A site made of a helical segment beside a β-strand poses a mixed chemical problem, because a binder must cover greasy side chains while also satisfying the polar groups it removes from water. On the antibiotic biosynthesis monooxygenase from Actinomycetota, such a site was addressed with a nanobody (VHH) and a ranked series of its variants. All structures and binding effects described here were predicted computationally, and none was measured.

Target sequence: MVIIAGTIQMDPDKVADAMPAIVALMTATWAEDGCIDYVLSADPVRAGGIRIFEKWESDEALAAHMKAPHMAEFQQKAGDFGITAMSVERFDGATASKLI

Starting nanobody sequence: QVQLVETGGGLVQPGGSLRLSCTASGFSVRNAILRWVRQAPGKGLEWLSGIFTSIDFITYADSVKGRFTISRDNAKNTLYLQMNSLQPDDTAVYFCAAVPTYEEGTTIYINPMEYWGQGTQVTVSS

Here is the predicted structure of the unmutated complex.
């Protein structure tokens, strides 16, 4: 299992305009084979911050996601969002156990 | 000073091929978000392909997938667009665009400015 966690910082004034594209990306990604979880959400404290959390069954599933048409569509639109930084990490070989 | 200069445009017959070049100065293409965009006569801008070079992430618009290939040569600081099976509908001015990036630790910083070349004309006609 591969975990993706990170952040995107964008112009706070553009978050509302970006949200339809973000929802479209998440919606299309949920239908992908091997997508366990896929979340891009506005940070409630850091204006313009977007929190990223993804779970993928395999490296192959993540690689297919990176080539998906909805990723290309999102990348095309993302140029308009005023993104100033991103920090995205992958965690390989993750094992889930119930905490609560 | 950041500059982008496109070359390789011209007149080609239907079914032909062209390779466009975009030579960058003032930043390294290995640390950038790069893309190709075109504008057909009387039309808006159409995004064609992009590459986020530091993570080797390449994308294509459906309209050109399988016919166009984006690539780069880091030593020449040059972005390419190989265009095959060209048709009259591919007639346009082709632009390259770049947003320089900078890595520090796990963070990629993205320049607020997007830089554009002047464009190169591609004409596909019998």
């Amino acid at each position: 299992m591969v975990i993706i966690a990170g952040t995107i910082q964008m112009d706070p004034d553009k978050v509302a305009d970006a949200m339809p594209a973000i929802v479209a990306l998440m919606t299309a990604t949920w239908a992908e084979d091997g997508c366990i979880d896929y979340v891009l959400s506005a940070d409630p404290v850091r204006a313009g911050g977007i929190r990223i959390f993804e779970k993928w069954e395999s490296d192959e599933a993540l690689a297919a996601h990176m080539k998906a048409p909805h990723m290309a569509e999102f990348q095309q639109k993302a140029g308009d969002f005023g993104i100033t930084a991103m920090s995205v990490e992958r965690f390989d070989g993750a094992t889930a156990s119930k905490l609560i | 000073q950041v500059q982008l200069v496109e070359t390789g445009g011209g007149l080609v017959q239907p079914g032909g091929s062209l390779r466009l070049s975009c030579t960058a100065s003032g930043f390294s293409v290995r640390n950038a978000i790069l893309r190709w965009v075109r504008q057909a006569p009387g039309k808006g801008l159409e995004w064609l392909s992009g590459i986020f070079t530091s993570i080797d992430f390449i994308t294509y618009a459906d309209s050109v997938k399988g016919r166009f290939t984006i690539s780069r040569d880091n030593a020449k600081n040059t972005l390419y667009l190989q265009m095959n099976s060209l048709q009259p509908d591919d007639t346009a001015v082709y632009f390259c665009a770049a947003v320089p990036t900078y890595e520090e630790g796990t963070t990629i910083y993205i320049n607020p400015m997007e830089y554009w070349g002047q464009g190169t004309q591609v004409t596909v006609s019998s």

Residues were numbered sequentially along each chain, without an antibody numbering scheme. In the starting model, the nanobody's framework Trp47 and CDR2 residues Phe57 and Thr59 faced the helical region, from target Met66 to Gln76. CDR3 ran along target Ile83 to Glu89, mostly strand, where Phe52 of CDR2 also met target Met86. Each variant was compared with the parent sequence, meaning the best design at that point.

The CDR2 mutation p.Thr59Asn underperformed the starting sequence in silico. Thr59 had rested against target Ala72 and formed a hydrogen bond with Gln75. The variant could not be placed reliably on the target, so no new contacts were available to explain the result, and threonine was retained.

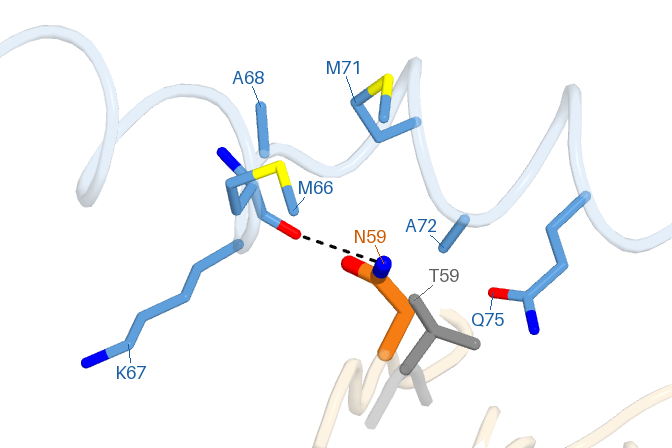
Close-up of p.Thr59Asn, with the old side chain in gray, the new one in orange, and target residues including Met66, Ala72 and Gln75 in blue. Here and below, any dashes link polar atoms that lie close in one sampled model; the text goes by what most predictions agree on, which may be fewer bonds.

Nearby in CDR2, p.Phe57Leu also underperformed. The phenyl ring had lain against target Met66, Met71 and Gln75, whereas the leucine variant yielded no dependable binding geometry. Leucine is hydrophobic but lacks a broad, flat face, which suggested that hydrophobicity alone was insufficient beside these methionines.

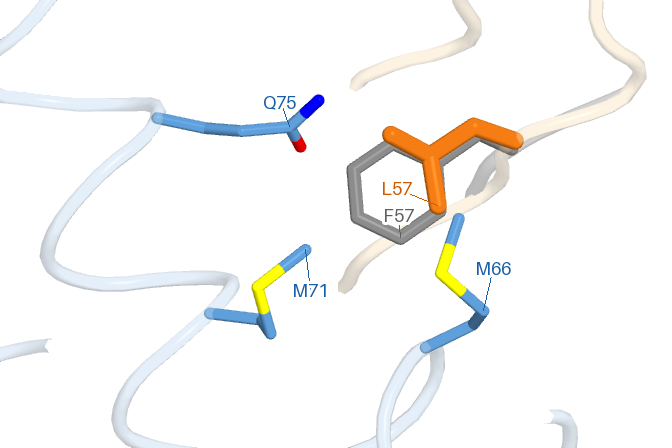
The p.Phe57Leu mutation beside target Met66, Met71 and Gln75.

In CDR3, p.Ile108Val performed on a par with the parent sequence and was not adopted. Both residues formed a main-chain hydrogen bond with the backbone of target Met86. That bond does not involve the side chain, which probably explained why a shorter β-branched residue served equally well.

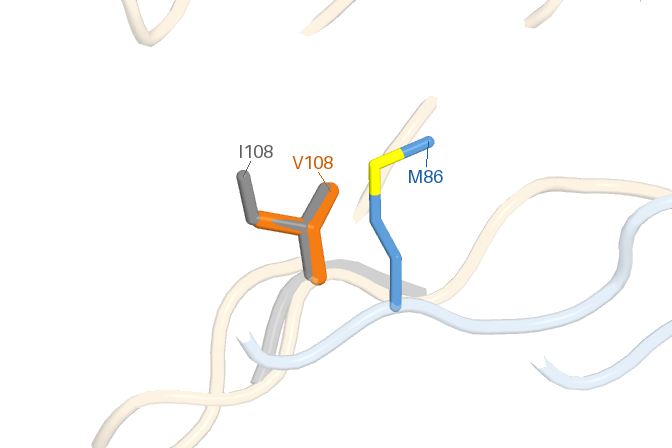
The p.Ile108Val mutation with target Met86.

The variant p.Phe57Asp underperformed by a wide margin. A short carboxylate replaced the ring that had covered target Met66, Met71 and Gln75, and no credible complex emerged. The loss of nonpolar surface was probably compounded by the cost of stripping water from a charge next to methionines.

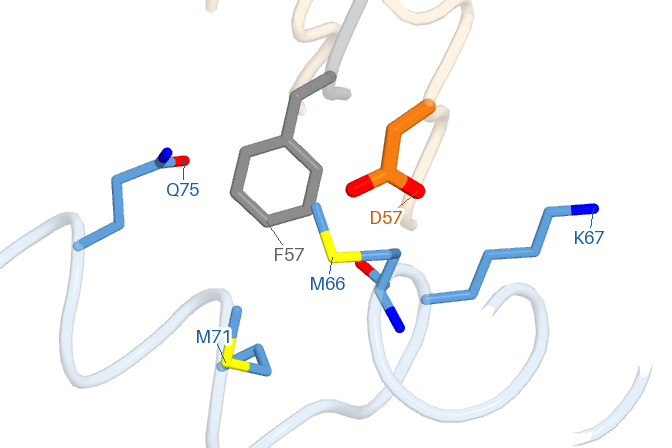
Target Met66, Lys67, Met71 and Gln75 around p.Phe57Asp.

With p.Phe52Met in CDR2, the ranking was essentially unchanged, and Phe52 stayed. Methionine contacted target Met86 as phenylalanine had, suggesting that a flexible nonpolar chain could stand in for this ring. Elsewhere, binder Thr59 lost its hydrogen bond to target Gln75 and binder Ile110 lost contact with Met86, without an evident net penalty.

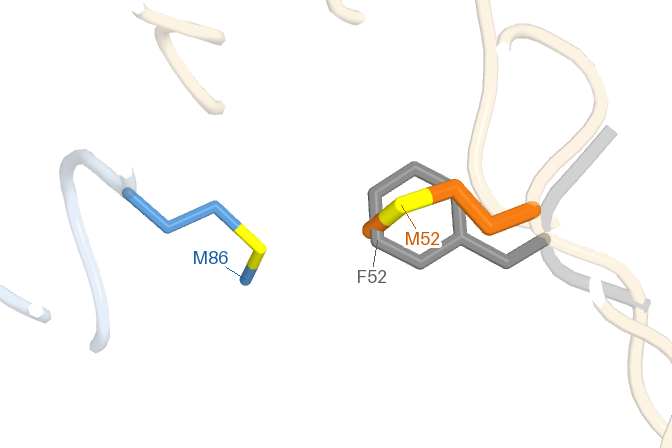
The p.Phe52Met mutation next to target Met86.

The mutation p.Phe57Tyr matched the parent sequence and was not carried forward. Tyrosine preserved the ring contacts with target Met66, Met71 and Gln75 and added a hydrogen bond to the Met66 backbone. However, the bond from binder Thr59 to target Gln75 disappeared, so the gain and the loss may have cancelled.

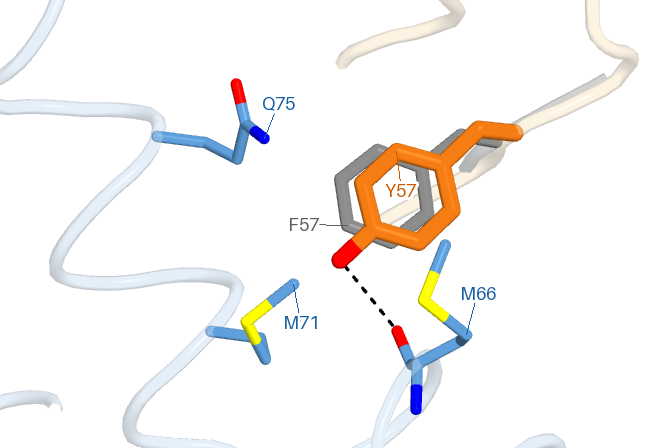
View of p.Phe57Tyr with target Met66, Met71 and Gln75.

Removing a CDR3 side chain through p.Thr106Gly made no appreciable difference. Thr106 had hydrogen-bonded to target Ser87 through both backbone and side chain, and had leaned against Glu89. Glycine kept only the backbone bond, implying that the side-chain contacts contributed little overall. The parent sequence was left as it was.

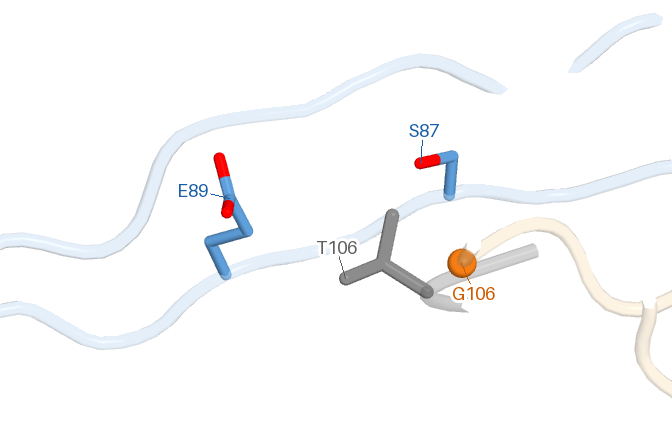
The p.Thr106Gly mutation opposite target Ser87 and Glu89.

Further along CDR3, p.Ile110Leu outperformed in silico and became the parent sequence. Like isoleucine, leucine nestled against target Ile83, Thr84 and Met86 and shared a main-chain hydrogen bond with Thr84. Binder Trp47 meanwhile lost contact with target Ala72, so the contacts did not explain the gain. Moving the branch point away from the backbone may have allowed a more comfortable fit on the same surface.

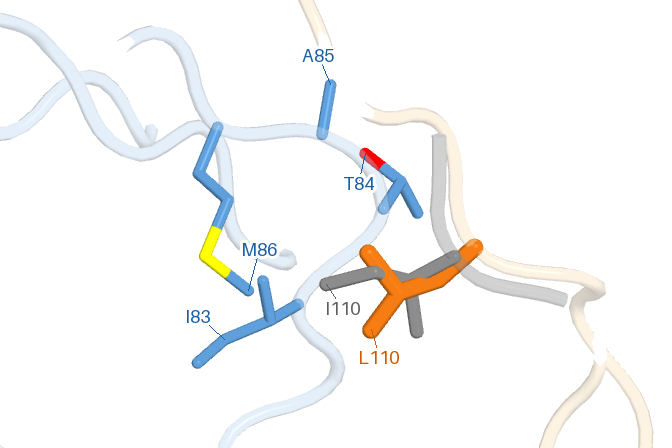
Target Ile83, Thr84, Ala85 and Met86 around p.Ile110Leu.

On this background, the CDR1 mutation p.Ile33Val was neutral and was set aside. Ile33 had only grazed target Gln75 and Met86, and the shorter valine made no persistent contact. Although binder Leu110 also lost its contact with Met86, the result was consistent with a peripheral role for position 33.

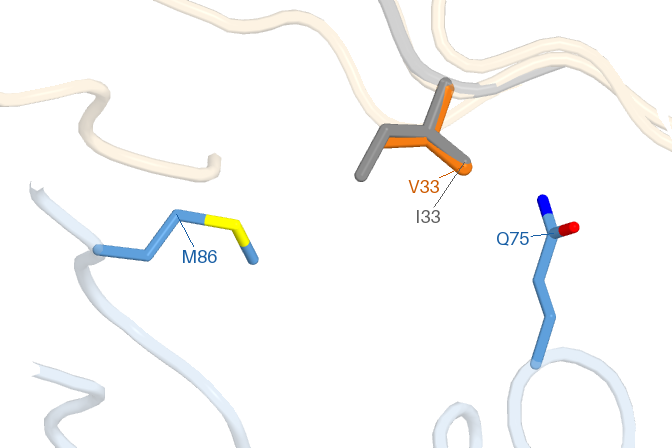
The p.Ile33Val mutation with target Gln75 and Met86.

The CDR3 variant p.Tyr109Leu underperformed the parent sequence. Tyrosine had lain over target Ala85, whereas leucine merely brushed Thr84 and Ala85. Alanine offers only a methyl group, so a large ring may have been needed to reach and cover this low-lying part of the strand.

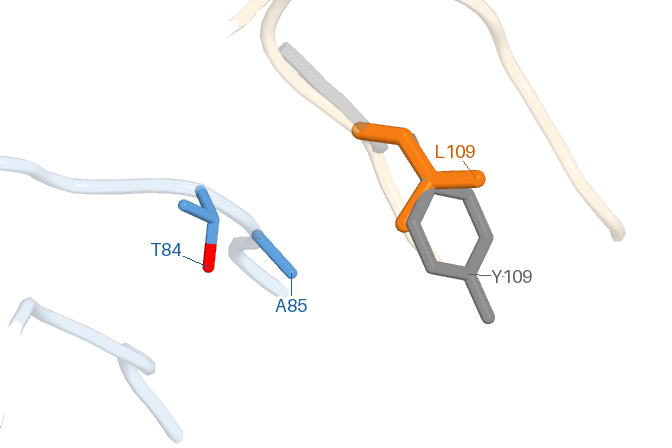
View of p.Tyr109Leu beside target Thr84 and Ala85.

At the adjacent position, p.Leu110Ser underperformed severely. Leucine had engaged target Ile83, Thr84 and Met86, but the serine variant had no trustworthy placement. Serine could in principle make the same backbone bond to Thr84, so the likelier cause was the exchange of nonpolar bulk for a small hydroxyl-bearing group.

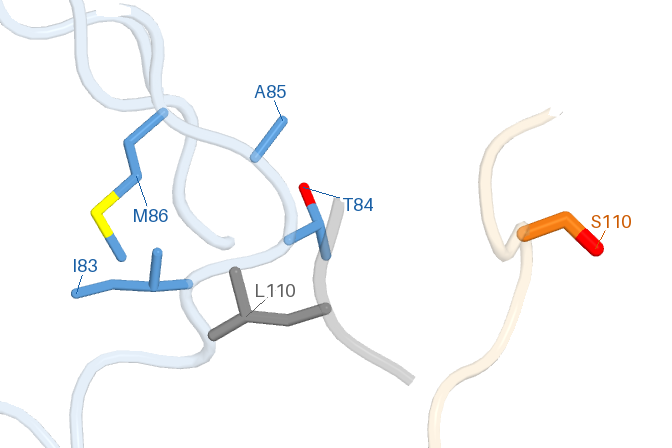
The p.Leu110Ser variant laid onto the earlier design's pose, with target Ile83 through Met86.

The mutation p.Thr107Tyr, also in CDR3, likewise underperformed by a large margin. Thr107 had sat against target Ser87, and with tyrosine the arrangement of the complex became uncertain. Because binder residues 106 and 108 both hydrogen-bonded to the target strand, a bulky ring between them may have obstructed the close approach of the loop.

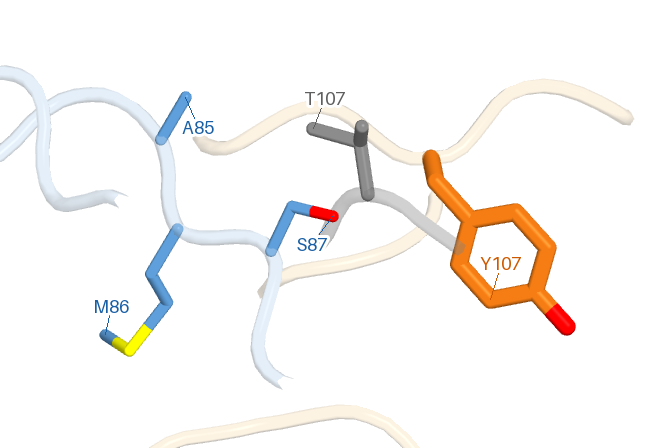
The p.Thr107Tyr variant superimposed on the earlier design's pose, with target Ala85, Met86 and Ser87.

Back in CDR2, p.Phe57Val underperformed in silico. Valine still touched target Met66 but no longer reached Met71 or Gln75, and binder Thr59 also lost its packing against Gln75. Together with the leucine, aspartate and tyrosine results, this pointed to a need for aromatic breadth across the helical surface.

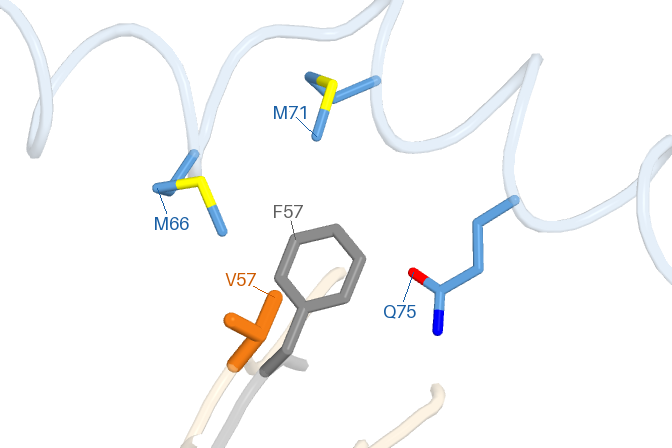
Target Met66, Met71 and Gln75 around p.Phe57Val.

Introduced into the Leu110 background, p.Thr59Asn outperformed the parent sequence and was carried forward. Here Thr59 had contacted target Ala72 and Gln75 without a hydrogen bond. Asparagine kept the Ala72 contact and hydrogen-bonded to Gln75 and the Met66 backbone, while binder Trp47 gained contact with Gln75. An amide can both donate and accept hydrogen bonds, which suits such bridging. Yet the same mutation had underperformed alongside Ile110, so its benefit depended on context, perhaps because residue 110 influenced how CDR2 was seated.

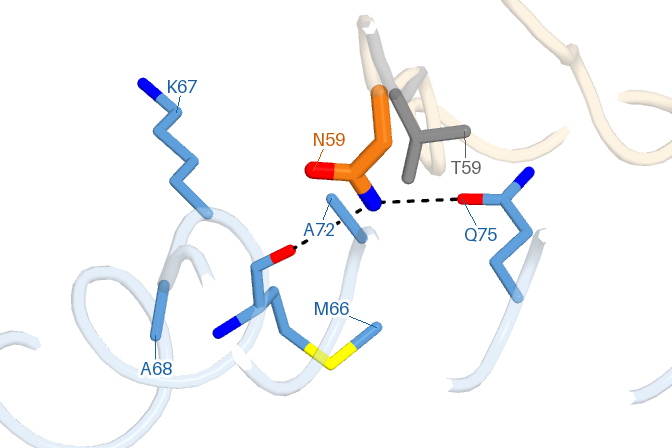
The p.Thr59Asn mutation with target Met66, Lys67, Ala68, Ala72 and Gln75.

With Asn59 and Leu110 in place, p.Phe57Trp outperformed in silico and became the parent sequence. Tryptophan maintained the packing against target Met66, Met71 and Gln75 and added a hydrogen bond to the Met66 backbone. The indole plausibly helped by combining a wider aromatic face with an NH donor. Tyrosine had bonded to the same backbone without benefit, though in a different background, so the bond alone could not be credited.

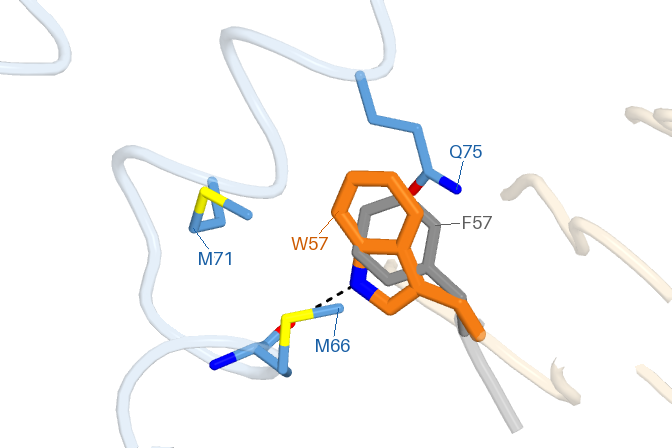
View of p.Phe57Trp against target Met66, Met71 and Gln75.

The variant p.Leu110Thr greatly underperformed this parent sequence. Leucine had supplied packing against target Ile83, Thr84 and Met86 and a backbone bond to Thr84, whereas threonine gave no well-defined complex. As with serine, a short polar side chain appeared poorly suited to a patch lined by isoleucine and methionine.

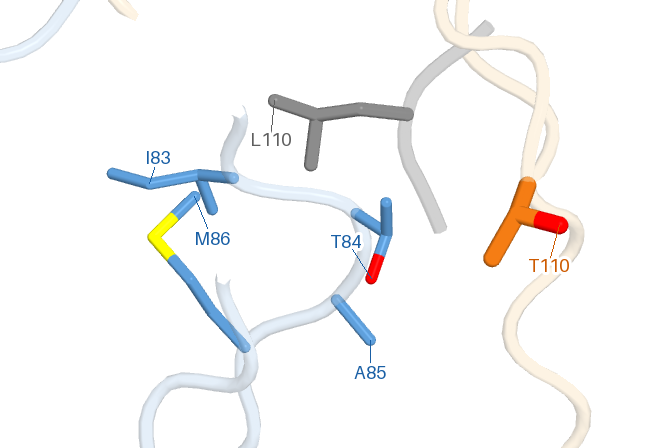
The p.Leu110Thr variant overlaid on the earlier design's pose, with target Ile83 through Met86.

For p.Thr106Asn, performance was level with the parent sequence, and threonine was kept. Asparagine preserved the backbone hydrogen bond to target Ser87, gave up the side-chain bond to it, and replaced packing against Glu89 with a hydrogen bond. Like the glycine result, this suggested that the main chain mattered more here than the side chain.

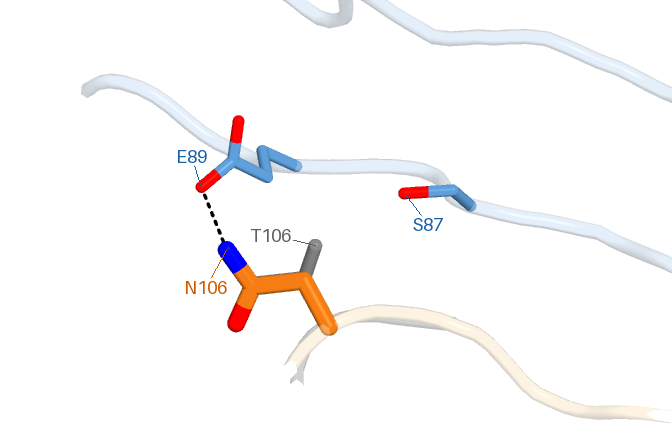
The p.Thr106Asn mutation beside target Ser87 and Glu89.

The best design overall carried p.Phe57Trp + p.Thr59Asn + p.Ile110Leu. It far outperformed the starting nanobody in silico, although its interface was predicted with only moderate confidence.

Final nanobody sequence: QVQLVETGGGLVQPGGSLRLSCTASGFSVRNAILRWVRQAPGKGLEWLSGIFTSIDWINYADSVKGRFTISRDNAKNTLYLQMNSLQPDDTAVYFCAAVPTYEEGTTIYLNPMEYWGQGTQVTVSS

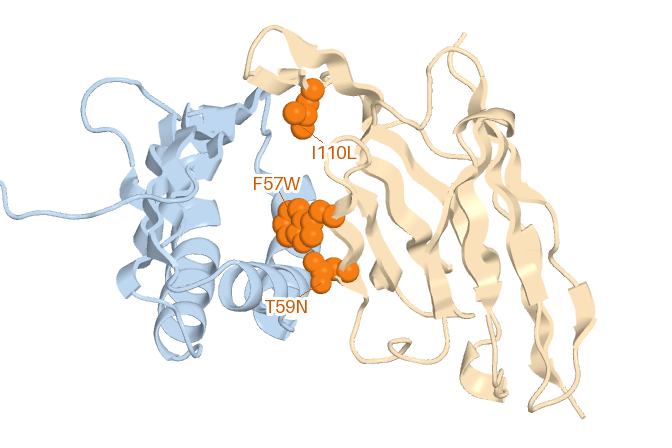
The whole final complex, with the target in pale blue, the binder in pale orange and the side chains that differ from the start as orange spheres.

Taken together, the predictions favored a binder that engaged the helical region through CDR2 and the strand through CDR3. On the helical side, they favored a large aromatic residue at binder position 57, preferably tryptophan, spanning target Met66, Met71 and Gln75. Asparagine at position 59 provided a polar bridge, but was preferred only once Leu110 was present. Framework Trp47 lay against target Gln76, although its importance was not tested.

Along the strand, the models favored backbone hydrogen bonds from binder positions 106, 108 and 110, supported by leucine at 110 against target Ile83 and Met86, tyrosine at 109 over Ala85, and a compact threonine at 107. Binder positions 33, 52, 106 and 108 tolerated the substitutions examined. The changes to avoid, for predicted binding, were loss of the ring at 57 or 109 and, above all, a carboxylate at 57, a small polar residue at 110 or a bulky ring at 107.